# Designing a nanobody against an IrrE-like protein from Varibaculum

A tyrosine on a β-strand offers a binder both an aromatic ring to pack against and a hydroxyl to hydrogen-bond with. It lies among hydrophobic side chains and scattered acidic residues on our target, an IrrE N-terminal-like domain-containing protein from Varibaculum. The sequence shown may be a single domain of that protein.

Target: MIYPDWWEESPPSLESLTAWCEKHQVDLFMDVEMPGDWQGIYIDDLRAIYINRRTPASWLVPVLAHETFHAVARHDGHQAAPVEARIDEAVAQEIIDPEEYRFWETQYGWSTGGIASALNLPRWTVEAYRRKLAQTHPVTL

Starting nanobody (VHH): QVQLVESGGGLVQVGGSLRLSCVVSGSIPPDFLPGWYRQAPGKRREMVADILGGGVTLYAGSVKGRFTISRDNAKKTSYLQMNNVKPEDTGVYYCRLPRSGKYWGQGTQVTVSS

Nothing here was measured experimentally: all structures and binding effects are computational predictions. Numbering runs sequentially along each chain, without an antibody scheme.

At the start, the nanobody's framework residues Y37 and M47 rest on target F29, and M47 also reaches target V32 and the tyrosine, Y50. CDR2 runs alongside the target's D31–P35 loop, while CDR3 meets target D27, D45 and L46. Each design adds mutations to the baseline, meaning the best sequence so far.

## 1. D31→S

Binder D31, in CDR1, has no steady contact with the target. Introducing D31→S lowers the predicted affinity, so the baseline stays. The mutant cannot be placed on the target with confidence, and the contacts do not explain why.

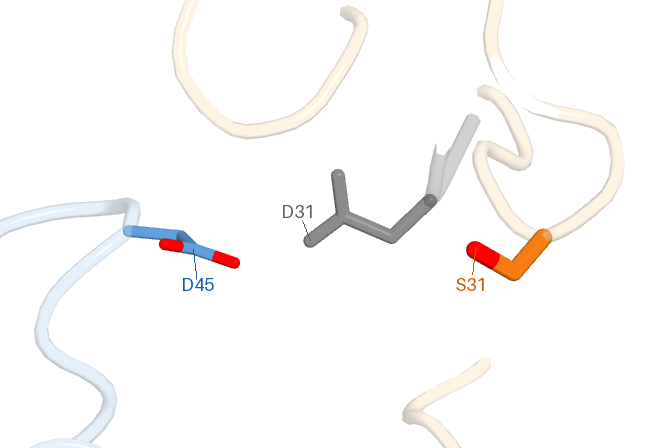
D31→S near target D45, with the old side chain in gray, the new one in orange and the target in blue. Dashes in these pictures mark polar contacts in a single prediction; only those that persist from model to model count as bonds in the text.

## 2. D31→R and R96→N

D31→R is paired with R96→N in CDR3, where the arginine forms a salt bridge with target D27 and lies against target L46. Predicted binding is worse than the baseline's, and no reliable pose emerges. A short, neutral asparagine cannot form that salt bridge, but either mutation could be responsible.

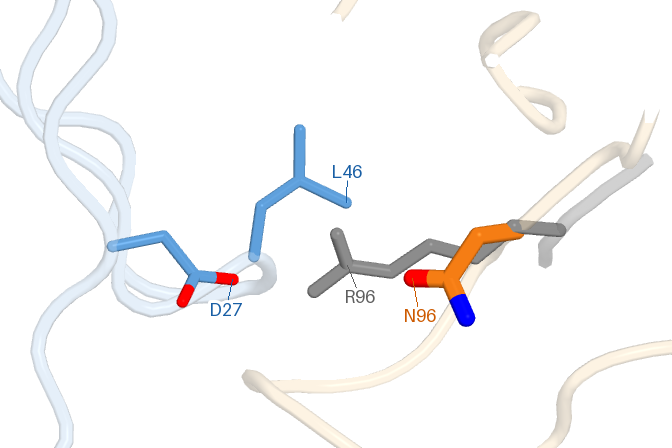
R96→N with target D27 and L46.

## 3. L52→F

Binder L52, in CDR2, packs against I43 on a target strand. L52→F is expected to weaken the complex and is dropped. The binding mode becomes uncertain. Phenylalanine is still hydrophobic, so its larger, rigid ring may simply not fit.

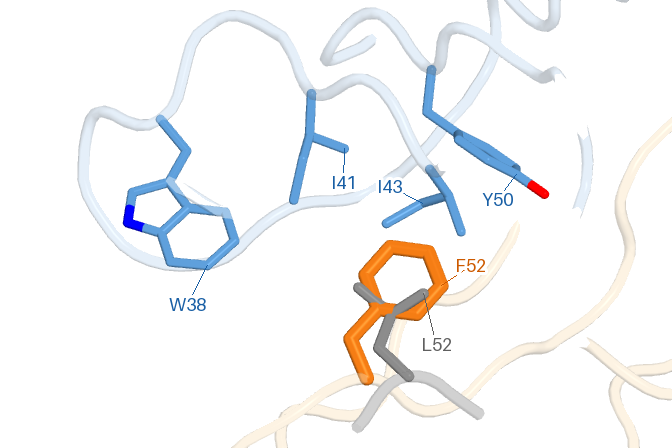
L52→F with target W38, I41, I43 and Y50.

## 4. V56→I

Binder V56, in CDR2, touches target P35 and W38. Bearing V56→I, the binder is predicted to bind about as strongly as before, and valine stays.

Isoleucine keeps only the P35 contact. Elsewhere, binder R44 gains a salt bridge with target E22, and binder R96 leaves target L46. This position appears to accept a somewhat larger nonpolar side chain without profiting from it.

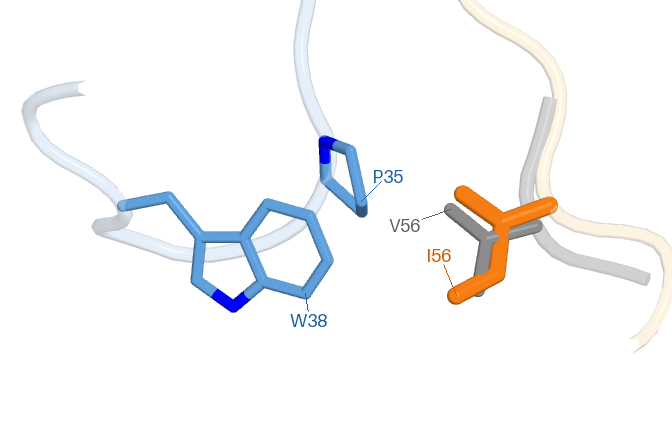
V56→I with target P35 and W38.

## 5. R96→T

Here binder R96, the partner of target D27 and L46, changes alone. Introduced into the baseline, R96→T produces a predicted loss in binding, with no dependable pose. Threonine lacks both arginine's charge and its reach. Those features probably matter, which would also fit design 2. Arginine stays.

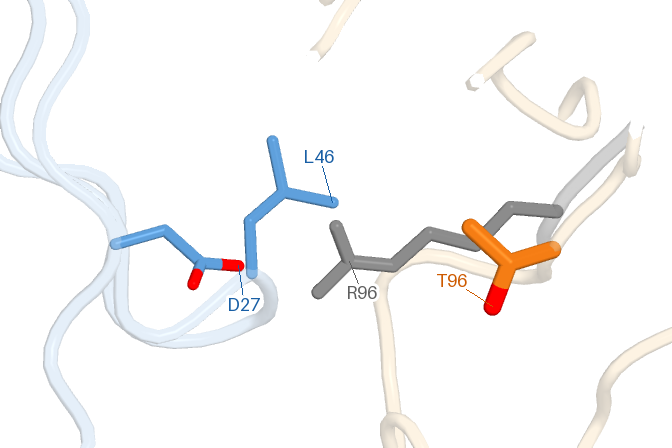
R96→T with target D27 and L46.

## 6. G53→P

Binder G53, in CDR2, makes no lasting target contact. The model says G53→P strengthens the interface, and this becomes the baseline.

Proline makes no steady contact either, although binder R99 now packs against target D45. Glycine is very flexible and proline very restricted, so the mutation may hold CDR2 in a shape suited to binding.

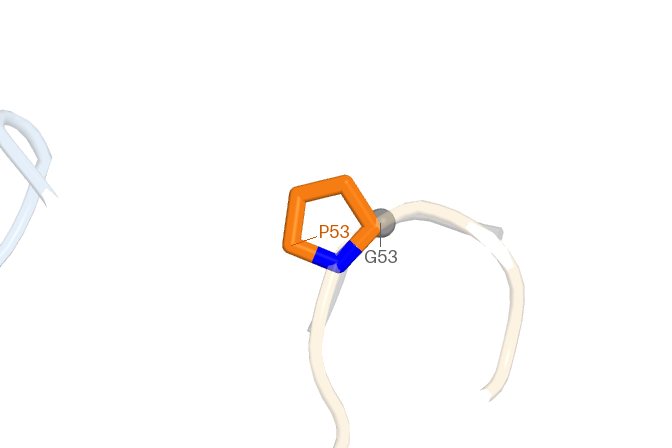
G53→P, with no target residue close enough to draw.

## 7. L52→I and K102→S

Binder L52 rests on target I43, while K102, in CDR3, has no steady partner. Introducing L52→I and K102→S increases the predicted affinity, and both are carried forward.

I52 still touches target I43, now joined by binder P53, while S102 remains free. There are apparent costs: binder D31 approaches the like-charged target D45, and binder L58, R96 and R99 lose packing against target V32, L46 and D45, respectively. Isoleucine may fit I43 better, but the two mutations' contributions cannot be separated.

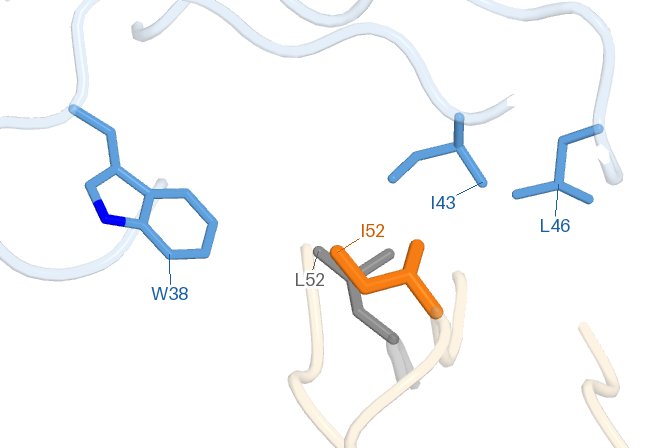
L52→I with target W38, I43 and L46.

## 8. V56→D

This mutation places an acid at binder V56, which lies against target P35 and W38. Predicted binding is far worse than the baseline's, and valine is retained.

Aspartate loses P35 and only grazes W38. A carboxylate gives up favorable interactions with water when pressed against nonpolar rings. Together with design 4, this suggests that the position needs a hydrophobic side chain.

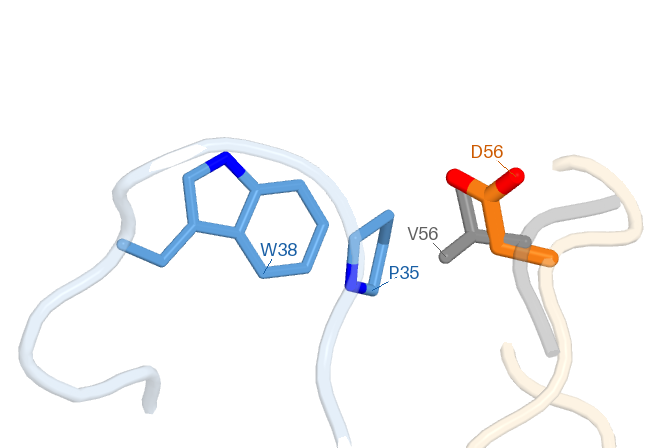
V56→D with target P35 and W38.

## 9. D31→L and L33→T

In CDR1, binder D31 now sits near the like charge of target D45, and binder L33 packs against that same residue. D31→L with L33→T is expected to weaken the complex, so neither is kept.

Neither new residue contacts the target steadily. Losing leucine's packing may outweigh any relief of repulsion. However, design 1 suggests that removing D31 can be costly by itself.

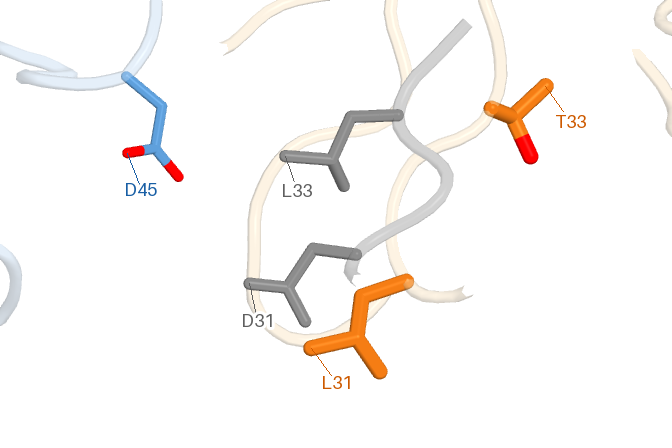
D31→L and L33→T with target D45.

## 10. D50→E and L58→H

Both positions, in CDR2, meet target Y50: binder D50 hydrogen-bonds to it, and binder L58 packs against it and target M34. Bearing D50→E and L58→H, the binder is predicted to bind much less strongly, and the baseline stands.

No trustworthy pose is found. Glutamate's extra length could misplace the hydrogen bond, and histidine brings polarity into a hydrophobic contact. Either could account for the loss.

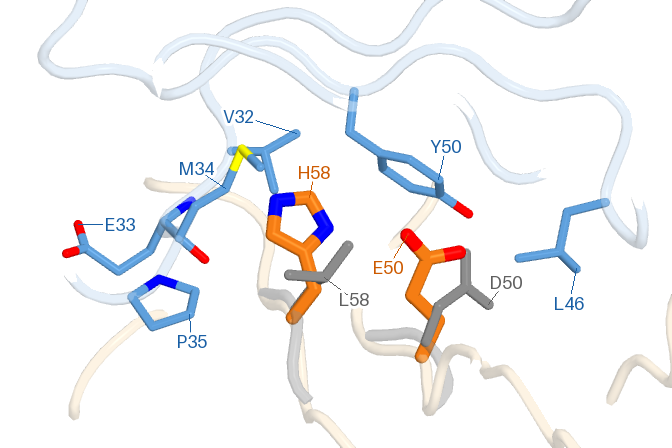
L58→H and D50→E laid onto the baseline's pose, with target V32, E33, M34, P35, L46 and Y50.

## 11. G55→D

Binder G55, in CDR2, has no steady target partner. Introduced into the baseline, G55→D produces essentially no change in predicted binding and is not adopted.

The aspartate also finds no partner, and binder P53 loses its contact with target I43. The charge probably stays in solvent, which would explain why it is tolerated here but not at neighboring position 56.

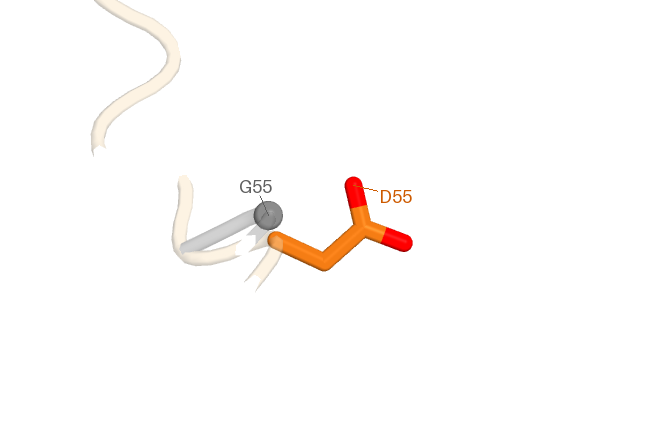
G55→D, with no target residue near enough to show.

## 12. P98→G

Binder P98, in CDR3, lies against target L46. The model says P98→G strengthens the interface, making this the new baseline.

Glycine only brushes target D45 and L46. However, binder R99 packs against D45 again, and binder S100 gains a backbone-to-backbone hydrogen bond with it. Removing proline's constraint may let CDR3 settle around D45. Compare design 6: whether rigidity helps seems to depend on the shape each loop must adopt.

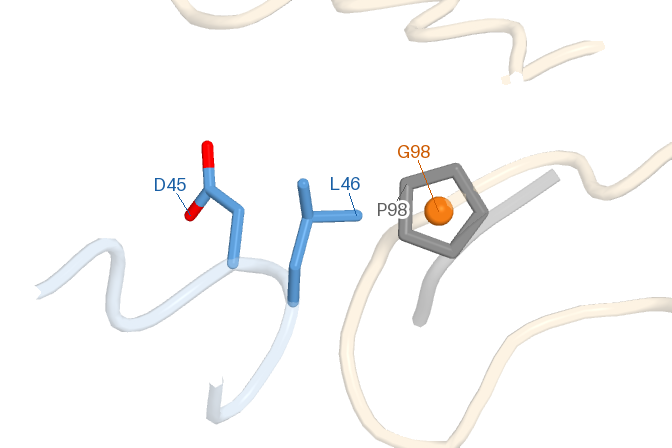
P98→G with target D45 and L46.

## 13. R99→D

Binder R99 now both packs against target D45 and forms a salt bridge with it. Introducing R99→D decreases the predicted affinity, so arginine stays.

D99 makes a backbone hydrogen bond with D45, but the packing and salt bridge are gone. Replacing an attractive charge pair with two neighboring acids is the likely cost.

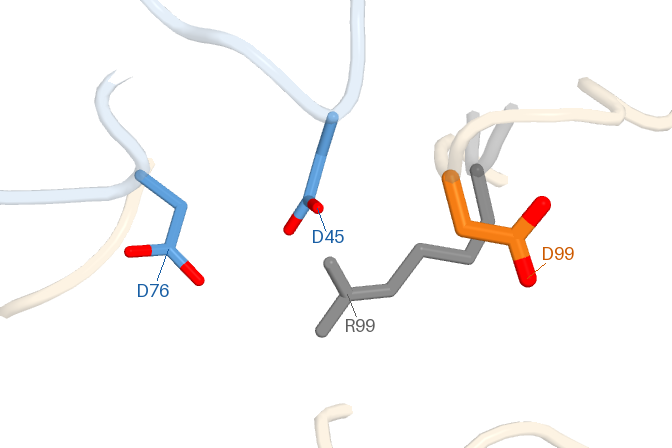
R99→D with target D45 and D76.

## 14. D50→E and P53→D

Binder D50 hydrogen-bonds to target Y50, and binder P53 rests on target I43. With D50→E and P53→D, predicted binding falls far below the baseline's, and both are discarded.

E50 makes only glancing contact with target L46 and Y50, D53 has no steady contact, and binder S100 loses its bond to target D45. D50→E has now appeared in two large losses, but never alone. Removing the proline that helped in design 6 could also be to blame.

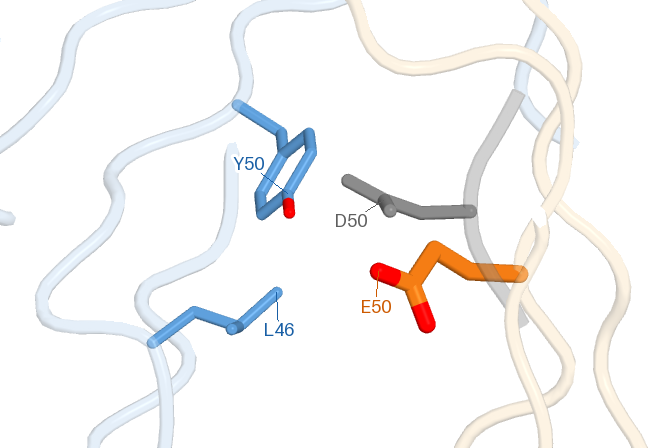
D50→E with target L46 and Y50.

## 15. S100→G

Binder S100 hydrogen-bonds to target D45, backbone to backbone. S100→G is expected to leave the complex about as stable, and serine is retained. Glycine makes the same bond, which needs no side chain, so the serine hydroxyl probably contributes little.

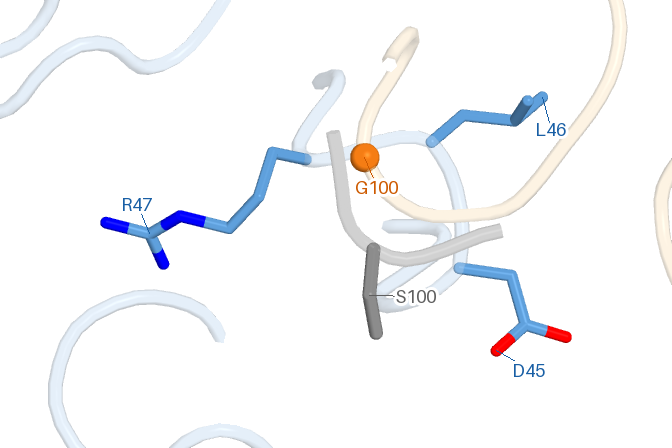
S100→G with target D45, L46 and R47.

## 16. I52→K and Y59→K

Binder I52 packs against target I43, while binder Y59, also in CDR2, shares a backbone hydrogen bond with target E33. Bearing I52→K and Y59→K, the binder is predicted to bind far more weakly, and the baseline is unchanged.

The pose is no longer well defined. Lysine could in principle keep the backbone bond at 59, whereas at 52 it puts a charge against a hydrophobic residue. That makes I52→K the likelier cause, though it is not tested alone.

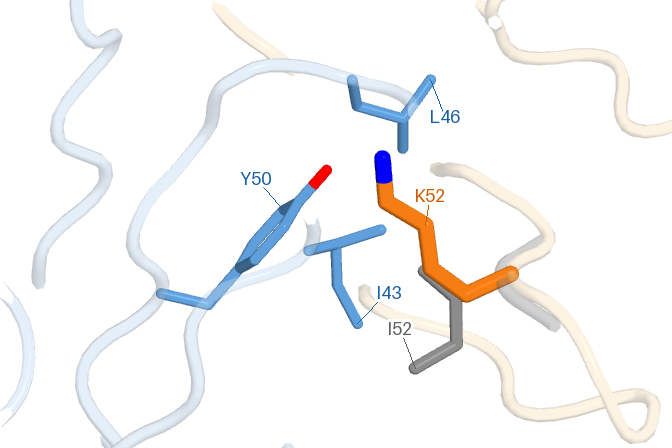
I52→K laid onto the baseline's pose, with target I43, L46 and Y50.

## 17. L58→Q

Binder L58 nestles against target M34 and Y50. Introduced into the baseline, L58→Q produces a large predicted loss in binding, with no credible pose, and leucine stays.

Glutamine is of broadly similar size, so its polar amide is the probable problem on this hydrophobic surface. The same reasoning fits the histidine in design 10.

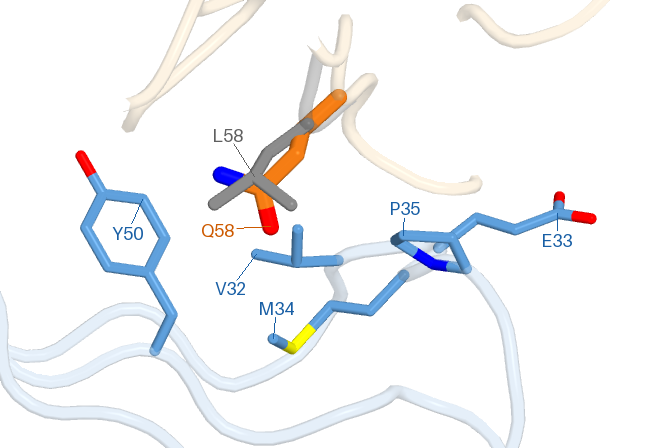
L58→Q with target V32, E33, M34, P35 and Y50.

## The best design

Design 12 is the best overall, carrying L52→I, G53→P, P98→G and K102→S.

Final sequence: QVQLVESGGGLVQVGGSLRLSCVVSGSIPPDFLPGWYRQAPGKRREMVADIIPGGVTLYAGSVKGRFTISRDNAKKTSYLQMNNVKPEDTGVYYCRLGRSGSYWGQGTQVTVSS

It is predicted to bind far better than the starting nanobody, although confidence in its modelled interface is only moderate.

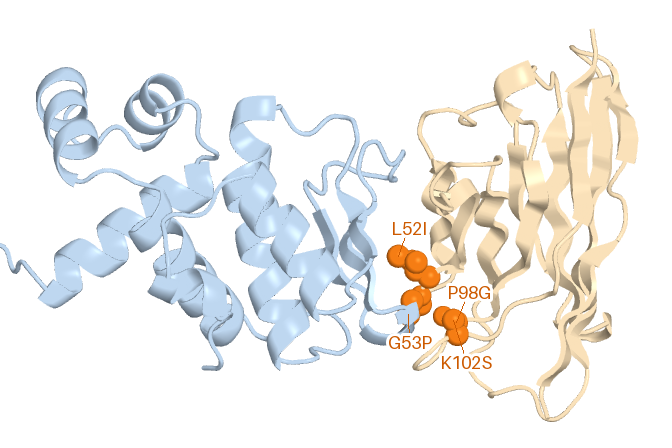
The final complex, with the target in pale blue, the binder in pale orange and the mutated side chains as orange spheres.

## What this target wants

The predictions favor a hydrophobic CDR2 face: leucine at binder position 58 against target M34 and Y50, valine or isoleucine at 56 against target P35, and an aliphatic residue such as isoleucine at 52 against target I43. They also support keeping binder D50 for its hydrogen bond to target Y50, though that position never changes alone.

Around target D45 and L46, the predictions favor arginines at binder positions 96 and 99. In the final model, R99 pairs with D45, and R96 hydrogen-bonds to the backbone of L46 instead of pairing with target D27. Loop shape seems to matter too, with proline preferred at binder position 53 and glycine at 98. Positions 55 and 100 tolerate the mutations tried.

The framework supplies further contacts that no mutation tests: binder Y37 and M47 on target F29, binder G61 bonded to the backbone of target D31, and binder K64 paired with target E33.

In the binder, the predictions argue against a polar residue at 58, an acid at 56 or 99, a bulky ring at 52 and a short, neutral residue at 96. They also favor leaving binder D31 in place, for reasons the contacts do not reveal.